Engineer: The target is a methyltransferase FkbM domain-containing protein from Segetibacter aerophilus, or possibly one domain of it: MKIIDAGGNIGGTSIFFHNIFPGAKFIIVEPDNGNFDVLQKNIKQNNFGSYKLIKGGLWSKCCYLKIDRDFRDKNDWSVQVVESEKPTDLLGYDIAGLMKLGNFDTIDILKIDIEGAEKKVFDDFNSVSAFLSKTRFIAIEIHDEYNCREQINDCLLQNNFIFFTAGELTIGANKSLVFNVQSFLPANASNEFV

The starting binder is a nanobody: QVQLQESGGGLVQAGGSLRLSCAASGNLLIDMLLGWYRQAPGKEREFVAGIFLTGTNYADSVKGRFTISRDNAKNTVYLQMNSLKPEDTAVYYCAAGDISLQKRYWGQGTQVTVSS

Predicted starting complex, target first:
Amino acid sequence: MKIIDAGGNIGGTSIFFHNIFPGAKFIIVEPDNGNFDVLQKNIKQNNFGSYKLIKGGLWSKCCYLKIDRDFRDKNDWSVQVVESEKPTDLLGYDIAGLMKLGNFDTIDILKIDIEGAEKKVFDDFNSVSAFLSKTRFIAIEIHDEYNCREQINDCLLQNNFIFFTAGELTIGANKSLVFNVQSFLPANASNEFV
Amino acid sequence: QVQLQESGGGLVQAGGSLRLSCAASGNLLIDMLLGWYRQAPGKEREFVAGIFLTGTNYADSVKGRFTISRDNAKNTVYLQMNSLKPEDTAVYYCAAGDISLQKRYWGQGTQVTVSS
Repeated sequence: MKIIDAGGNIGGTSIFFHNIFPGAKFIIVEPDNGNFDVLQKNIKQNNFGSYKLIKGGLWSKCCYLKIDRDFRDKNDWSVQVVESEKPTDLLGYDIAGLMKLGNFDTIDILKIDIEGAEKKVFDDFNSVSAFLSKTRFIAIEIHDEYNCREQINDCLLQNNFIFFTAGELTIGANKSLVFNVQSFLPANASNEFV
Repeated sequence: QVQLQESGGGLVQAGGSLRLSCAASGNLLIDMLLGWYRQAPGKEREFVAGIFLTGTNYADSVKGRFTISRDNAKNTVYLQMNSLKPEDTAVYYCAAGDISLQKRYWGQGTQVTVSS
């Protein structure tokens, strides 16, 4: 089983997966220095057998990123990540780049919780189609303050995913890669809306 | 918040079979990490089987004998236990892990006793 945990924080979600799937291969991506330090300690302490930890942000391409702070708005959610033309300490990776670094041909579970950067990740349909075609399941937290839910849902539909909302997550299954997907879904689940 | 209730435990002879059920109320299990754990007297609780979406895993001691499955319409997870051995005697617990909240919910357990 091949798992990408984008926005890994301190490793809690990956530890939950590892407790059930200790033989799984992990790629875990976290941009925050403090979180990444704790992530490294937690993964080592839990004896992960196969993993790749990446300090960086999930993005639409491999690039340098920077934090764009608006001091006129003191709300933390107004902090944005943008591309930088010059080298920075914050690297951006697309899914294809992460797959290369972790030696993944396919993705069984793509977990995304990246605080609004999902809008940018899903802006390029060709890039999205390339990684979704190799993905069995997606679990994504869509941050609605960025008005990207309809666009992300359209990407999933056009790439032959059936999906539903469960709590804060949109859970999608690739109909081209997952057999008998209808027997998996609850009878009352919406497969196209949140 | 999820409440879990196990059923189907009991006494069985070695080589026999049992099916455990774990019904959930309060929230859906579909996006949760689901597992069966067991605790024999004087031992630590150990992993038996787990399921997430369609992916499954088993402890080496039960592989090929036990099968985890789920019925999302009934919000229920199952453990089919075949070719039972005396060393399978334990209290069996259902667990559900919420990956977003990083919180795990446990059932009260059901006793399985395998006589030789």

Where does it sit?

Analyst: On a largely hydrophobic surface that includes the target's helical F16, F17 and I20 and its strand residues I109, F137 and I171. Numbering is sequential along each chain, not an antibody scheme. All structures and effects on binding here are computed, so they are presumably reasonable guesses rather than measurements.

Engineer: The first round is D31V+D98M. In CDR1, D31 rests on the target's A166 and I171; in CDR3, D98 grazes its F16. What happens?

Analyst: The variant is far less likely to bind, by the model. It has no reliable placement, so contacts cannot explain the loss or assign it to either substitution.

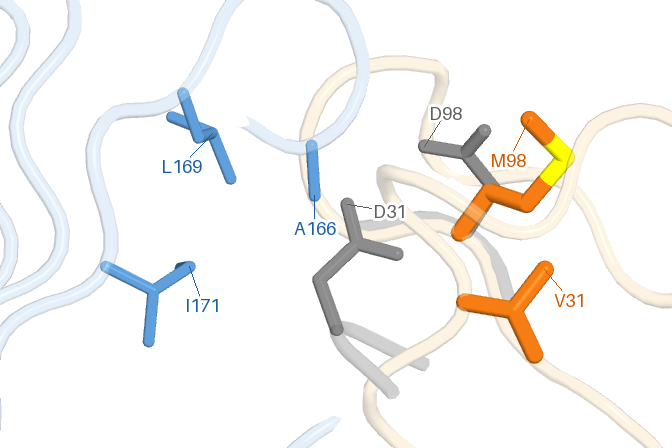
D31V+D98M overlaid on the earlier pose near target A166, L169 and I171, with old side chains gray, new ones orange and target residues blue. In every panel, a dashed line is a polar contact in that particular model; a bond that most other predictions lack is treated as absent in the text.

Engineer: And G55L+S100D+Q102E? G55 in CDR2 skims target M1 and F21. In CDR3, S100 brushes target L169, and Q102 lies against G12 and F16.

Analyst: This is predicted to improve binding greatly and becomes the baseline. L55 nestles among target M1, F21, I109 and F137, plausibly filling hydrophobic space that glycine leaves empty. D100 hydrogen-bonds to the target's E168 backbone, despite the like charge of E141 nearby, and E102 bonds to its T13. The three share the credit.

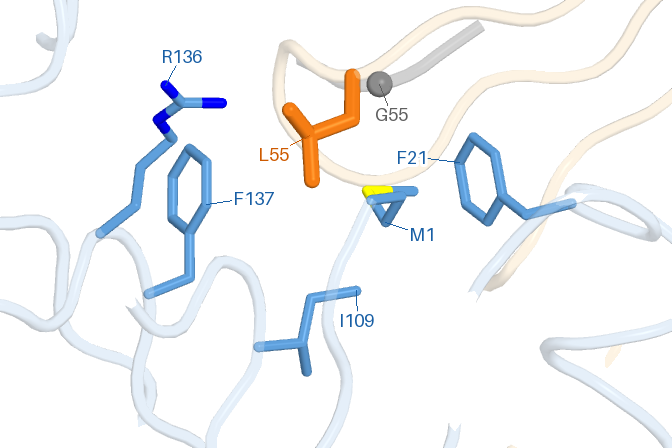
G55L with target M1, F21, I109, R136 and F137.

Engineer: What about F52W, where the CDR2 phenylalanine meets target F17, F21 and I109?

Analyst: It is superior by the score and is carried forward. W52 keeps those partners and adds F137, although binder I99 loses its hydrogen bond to T13 and its contact with K111. The larger ring probably covers the hydrophobic patch more fully.

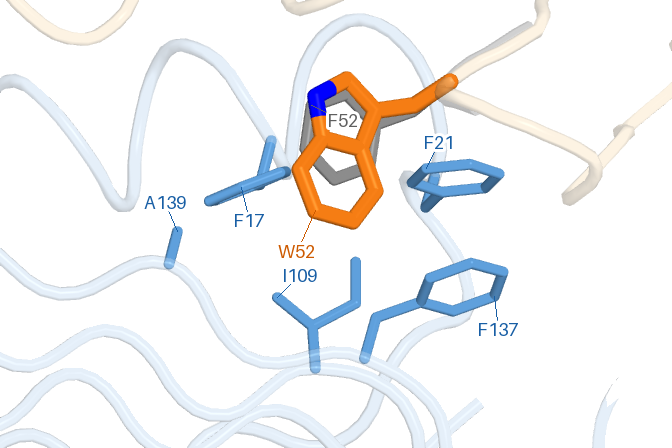
F52W with target F17, F21, I109 and F137.

Engineer: Next is L33Y+R104Q. L33 in CDR1 sits on target F16, F17 and I20, while R104 in CDR3 only skirts F16 and N19.

Analyst: The pair is predicted to impair binding severely. Y33 gains a hydrogen bond to target N19 but loses F17, and Q104 just grazes N19. Tyrosine may be too bulky against this helix, though its effect is not isolated.

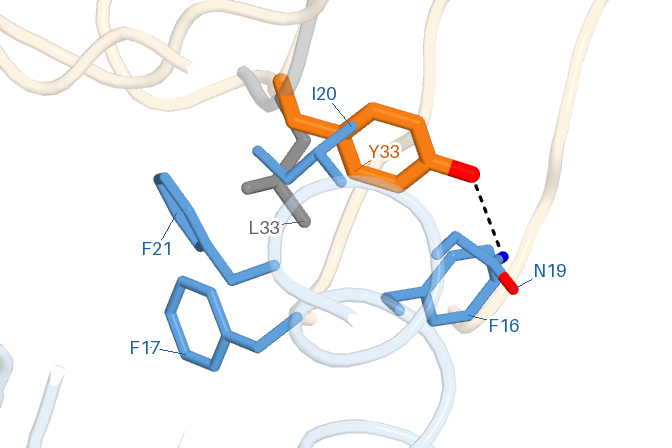
L33Y with target F16, F17, N19 and I20.

Engineer: How does L34F+I99V fare? L34 in CDR1 hardly reaches target I20; I99 in CDR3 contacts F16, F17 and L169.

Analyst: It is far inferior by the score. F34 stays marginal, while V99 touches target T13 and F16 but leaves F17 and L169. Valine may be too short, or phenylalanine may disturb the nanobody's own packing.

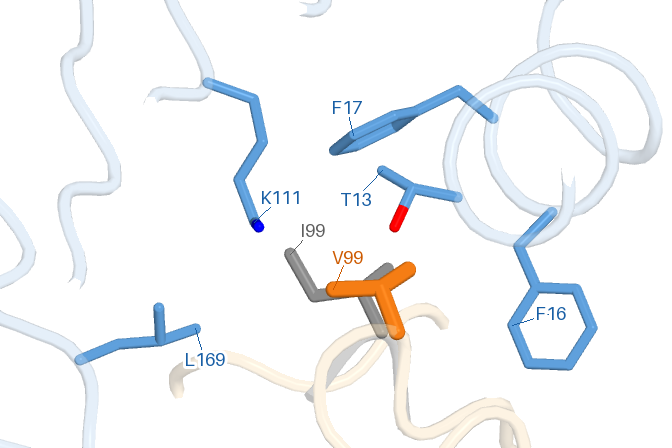
I99V with target T13, F16, F17 and L169.

Engineer: And I99L alone, from those same contacts?

Analyst: Predicted binding is essentially unchanged, so the baseline keeps isoleucine. L99 holds target F16 and F17 and trades L169 for T13, while binder R104 picks up N19. A hydrophobic side chain of equal size apparently serves as well.

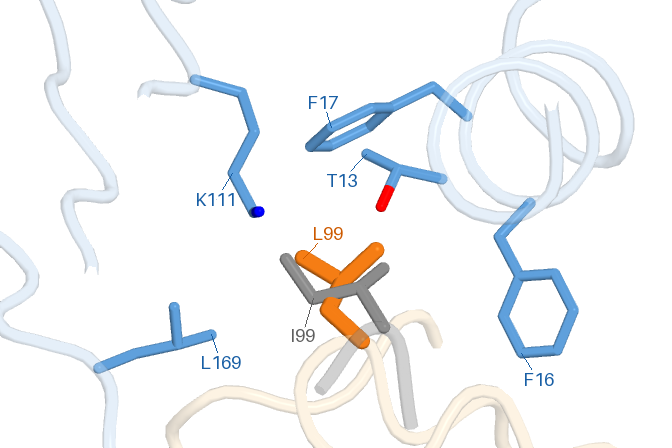
I99L with target T13, F16, F17 and L169.

Engineer: What of L33R+G35P? L33 lies on target F16, F17 and I20, and nearby G35 brushes I20.

Analyst: By the model, this is much less likely to bind, and no dependable pose emerges. A long, charged arginine could suit that hydrophobic spot poorly, and proline could distort the binder's strand, but both are conjecture.

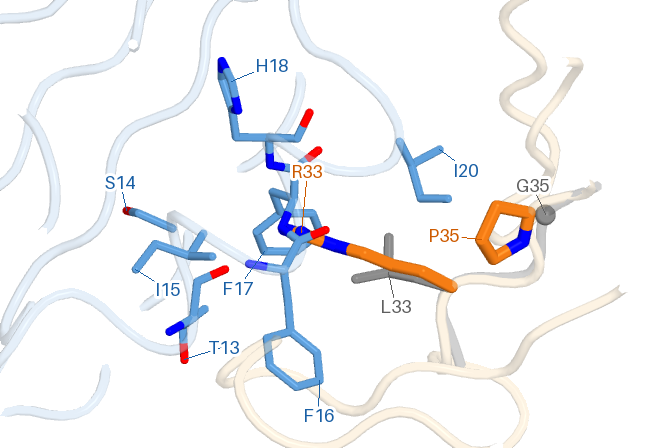
L33R+G35P overlaid on the earlier pose near target F16, F17 and I20.

Engineer: Now I51L+N57I+E102Q. In CDR2, I51 grazes target I20, and N57 bonds to the I20 backbone and touches F21. E102 contacts target G12 and F16 and bonds to the T13 backbone.

Analyst: The combination is predicted to impair binding sharply. L51 remains peripheral, while I57 and Q102 keep their packing but lose both hydrogen bonds. Isoleucine's side chain cannot bond to a backbone, which may matter, but no single cause is established.

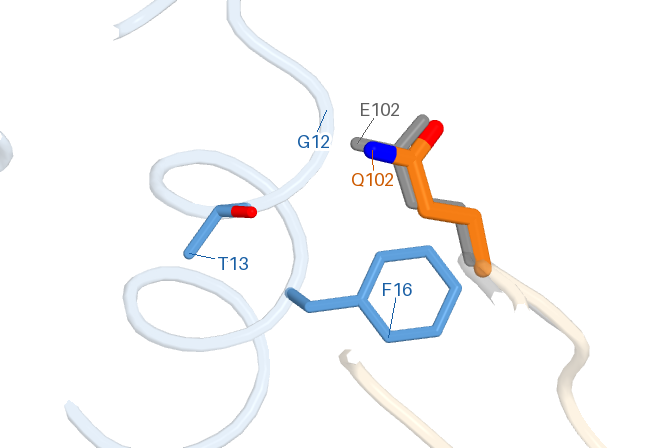
E102Q with target G12, T13 and F16.

Engineer: And I30R+L33F? I30 in CDR1 touches target F164, F184, L185 and P186; L33 still covers F16, F17 and I20.

Analyst: That is far inferior by the score. R30 keeps target F164 and P186 and bonds to the F184 backbone. F33 loses F17, as tyrosine did. Binder F47 also loses I20, and W52 loses F21 and F137, suggesting that a ring at 33 pushes the surfaces apart.

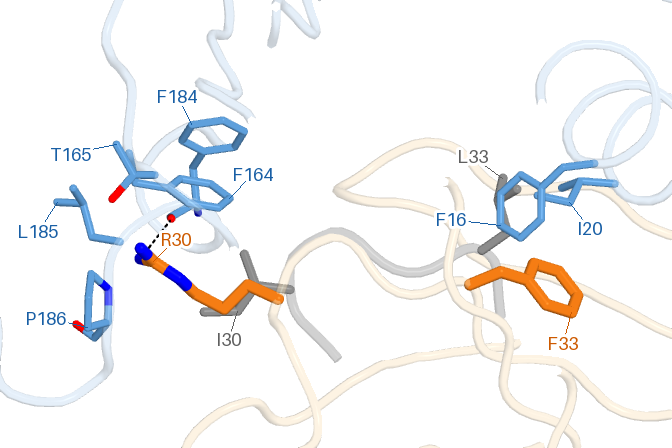
I30R+L33F with target F16, I20, F164, F184 and P186.

Engineer: What does L55Y+E102T do? L55 sits among target M1, F21, I109 and F137, and E102 has its contacts with G12, T13 and F16.

Analyst: The model makes it far less likely to bind and finds no trustworthy arrangement. Tyrosine might overfill leucine's space, or threonine might fall short of target T13; there are no contacts to settle it.

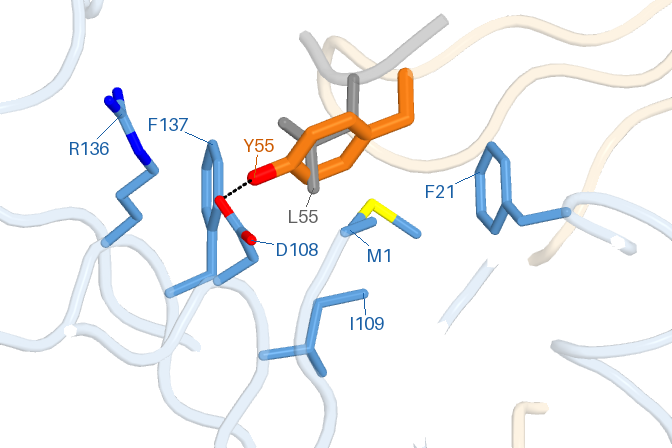
L55Y with target M1, F21, I109 and F137.

Engineer: Then L53P+E102Q? L53 in CDR2 leans on target F137, I171 and F184, and E102 still bonds to the T13 backbone.

Analyst: It is level by the score and is not adopted. P53 loses target I171, while binder W52 shifts from F137 toward A139 and I171, perhaps compensating. Q102 again lacks the T13 bond, so that bond looks dispensable, pointing toward N57I or I51L in the earlier loss.

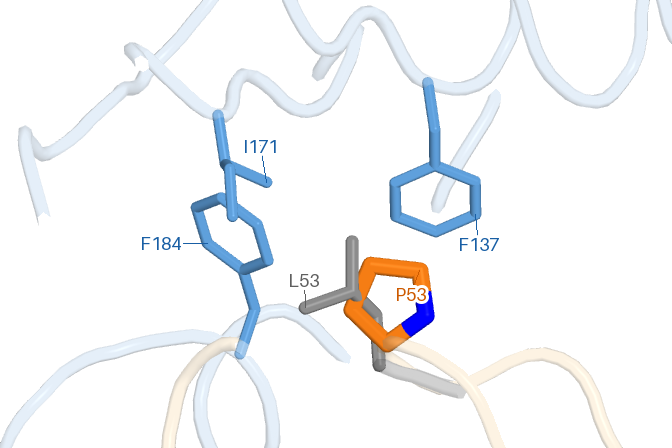
L53P with target F137, I171 and F184.

Engineer: How about L28T+L33V? L28 in CDR1 has no lasting target contact, and L33 has F16, F17 and I20.

Analyst: This is predicted to improve binding and becomes the baseline. T28 makes no stable contact either, and V33 retains all three partners. Binder I99 gains backbone hydrogen bonds to target T13 and K111, though it loses F16; W52 loses F21 and I30 loses F184. The smaller valine may let CDR3 settle closer, but T28 could contribute.

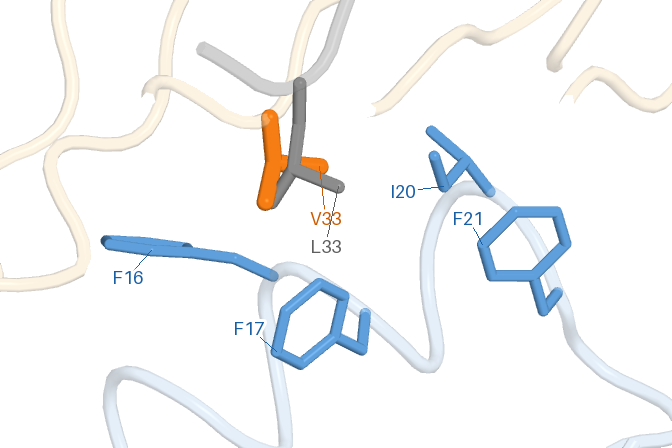
L33V with target F16, F17, I20 and F21.

Engineer: And T28S+L29I+I30R? Of these CDR1 residues, only I30 consistently touches the target, at F164 and P186.

Analyst: It is about as likely to bind, by the model, and the baseline stands. R30 keeps both contacts, and S28 and I29 add none. Arginine seems tolerated, which makes L33F the likelier cause of the loss with I30R+L33F.

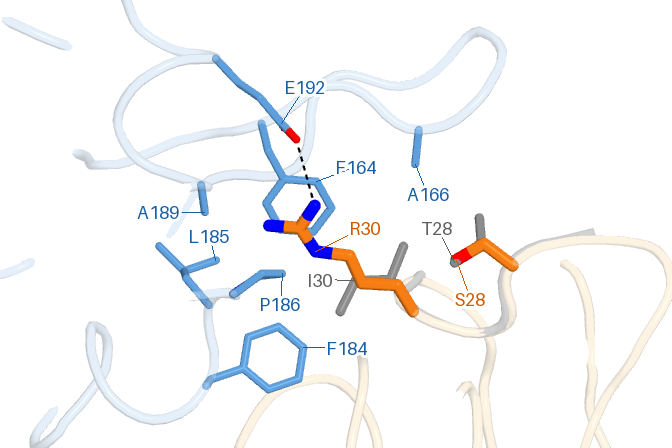
I30R and T28S with target F164, F184 and P186.

Engineer: What about R104G, where the arginine now rests on target F16?

Analyst: No real change in binding is predicted, so arginine stays. G104 scarcely reaches F16, implying that this contact adds little.

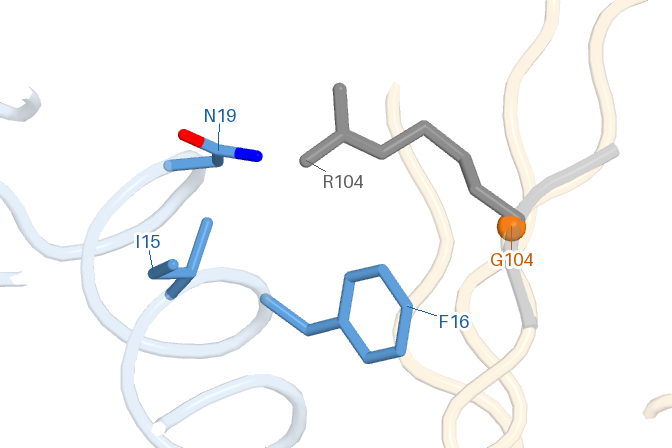
R104G with target I15, F16 and N19.

Engineer: And D31G, where the aspartate contacts target A166 and I171?

Analyst: It ties by the score and is not kept. G31 only brushes I171, while binder D100 gains contact with target E168. The aspartate appears unnecessary, so the loss with D31V+D98M more plausibly reflects adding valine or changing D98.

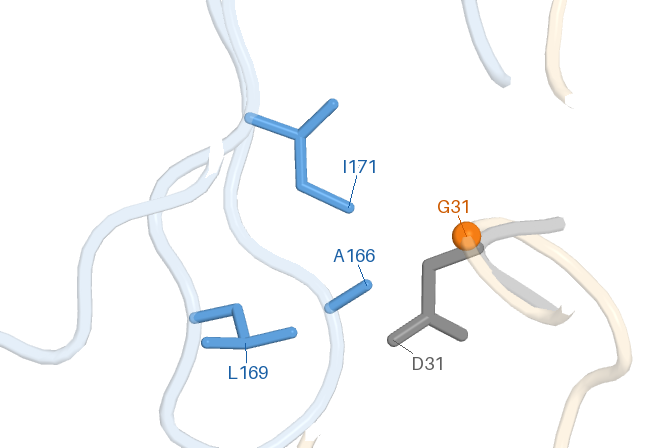
D31G with target A166, L169 and I171.

Engineer: Which design is best overall?

Analyst: The one carrying L28T+L33V+F52W+G55L+S100D+Q102E, which is far superior to the start by the score and has a confidently predicted interface: QVQLQESGGGLVQAGGSLRLSCAASGNTLIDMVLGWYRQAPGKEREFVAGIWLTLTNYADSVKGRFTISRDNAKNTVYLQMNSLKPEDTAVYYCAAGDIDLEKRYWGQGTQVTVSS

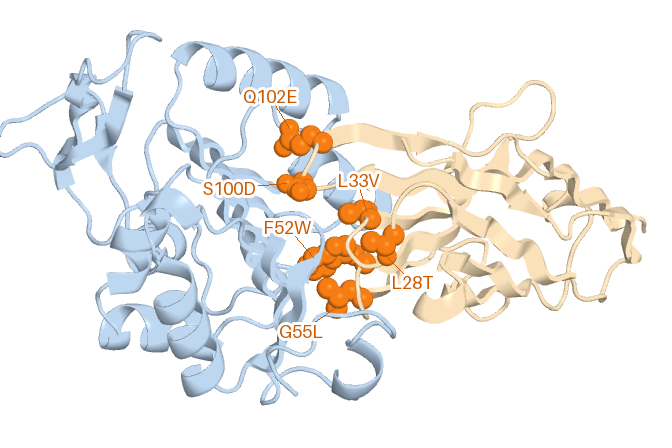
The whole final complex, with the target pale blue, the binder pale orange and side chains that differ from the start as orange spheres.

Engineer: So what does this target want from a binder?

Analyst: The predictions favor hydrophobic side chains of well-matched size. That means a small one such as valine at binder position 33 against target F16, F17 and I20, tryptophan at 52 and leucine at 55 over I109 and F137, and isoleucine or leucine at 99 near F17. Around these, the favored design has N57, D100 and E102 bonding to the target's backbone, though none is individually shown to be essential. Positions 28 to 30, 53 and 104 tolerate the changes seen, and 31 accepts glycine.

The clearest thing to avoid is an aromatic ring or arginine at 33. Tyrosine at 55, valine at 99, isoleucine at 57, proline at 35 and the D31V+D98M pair are also suspect, although each appears only in a combined change.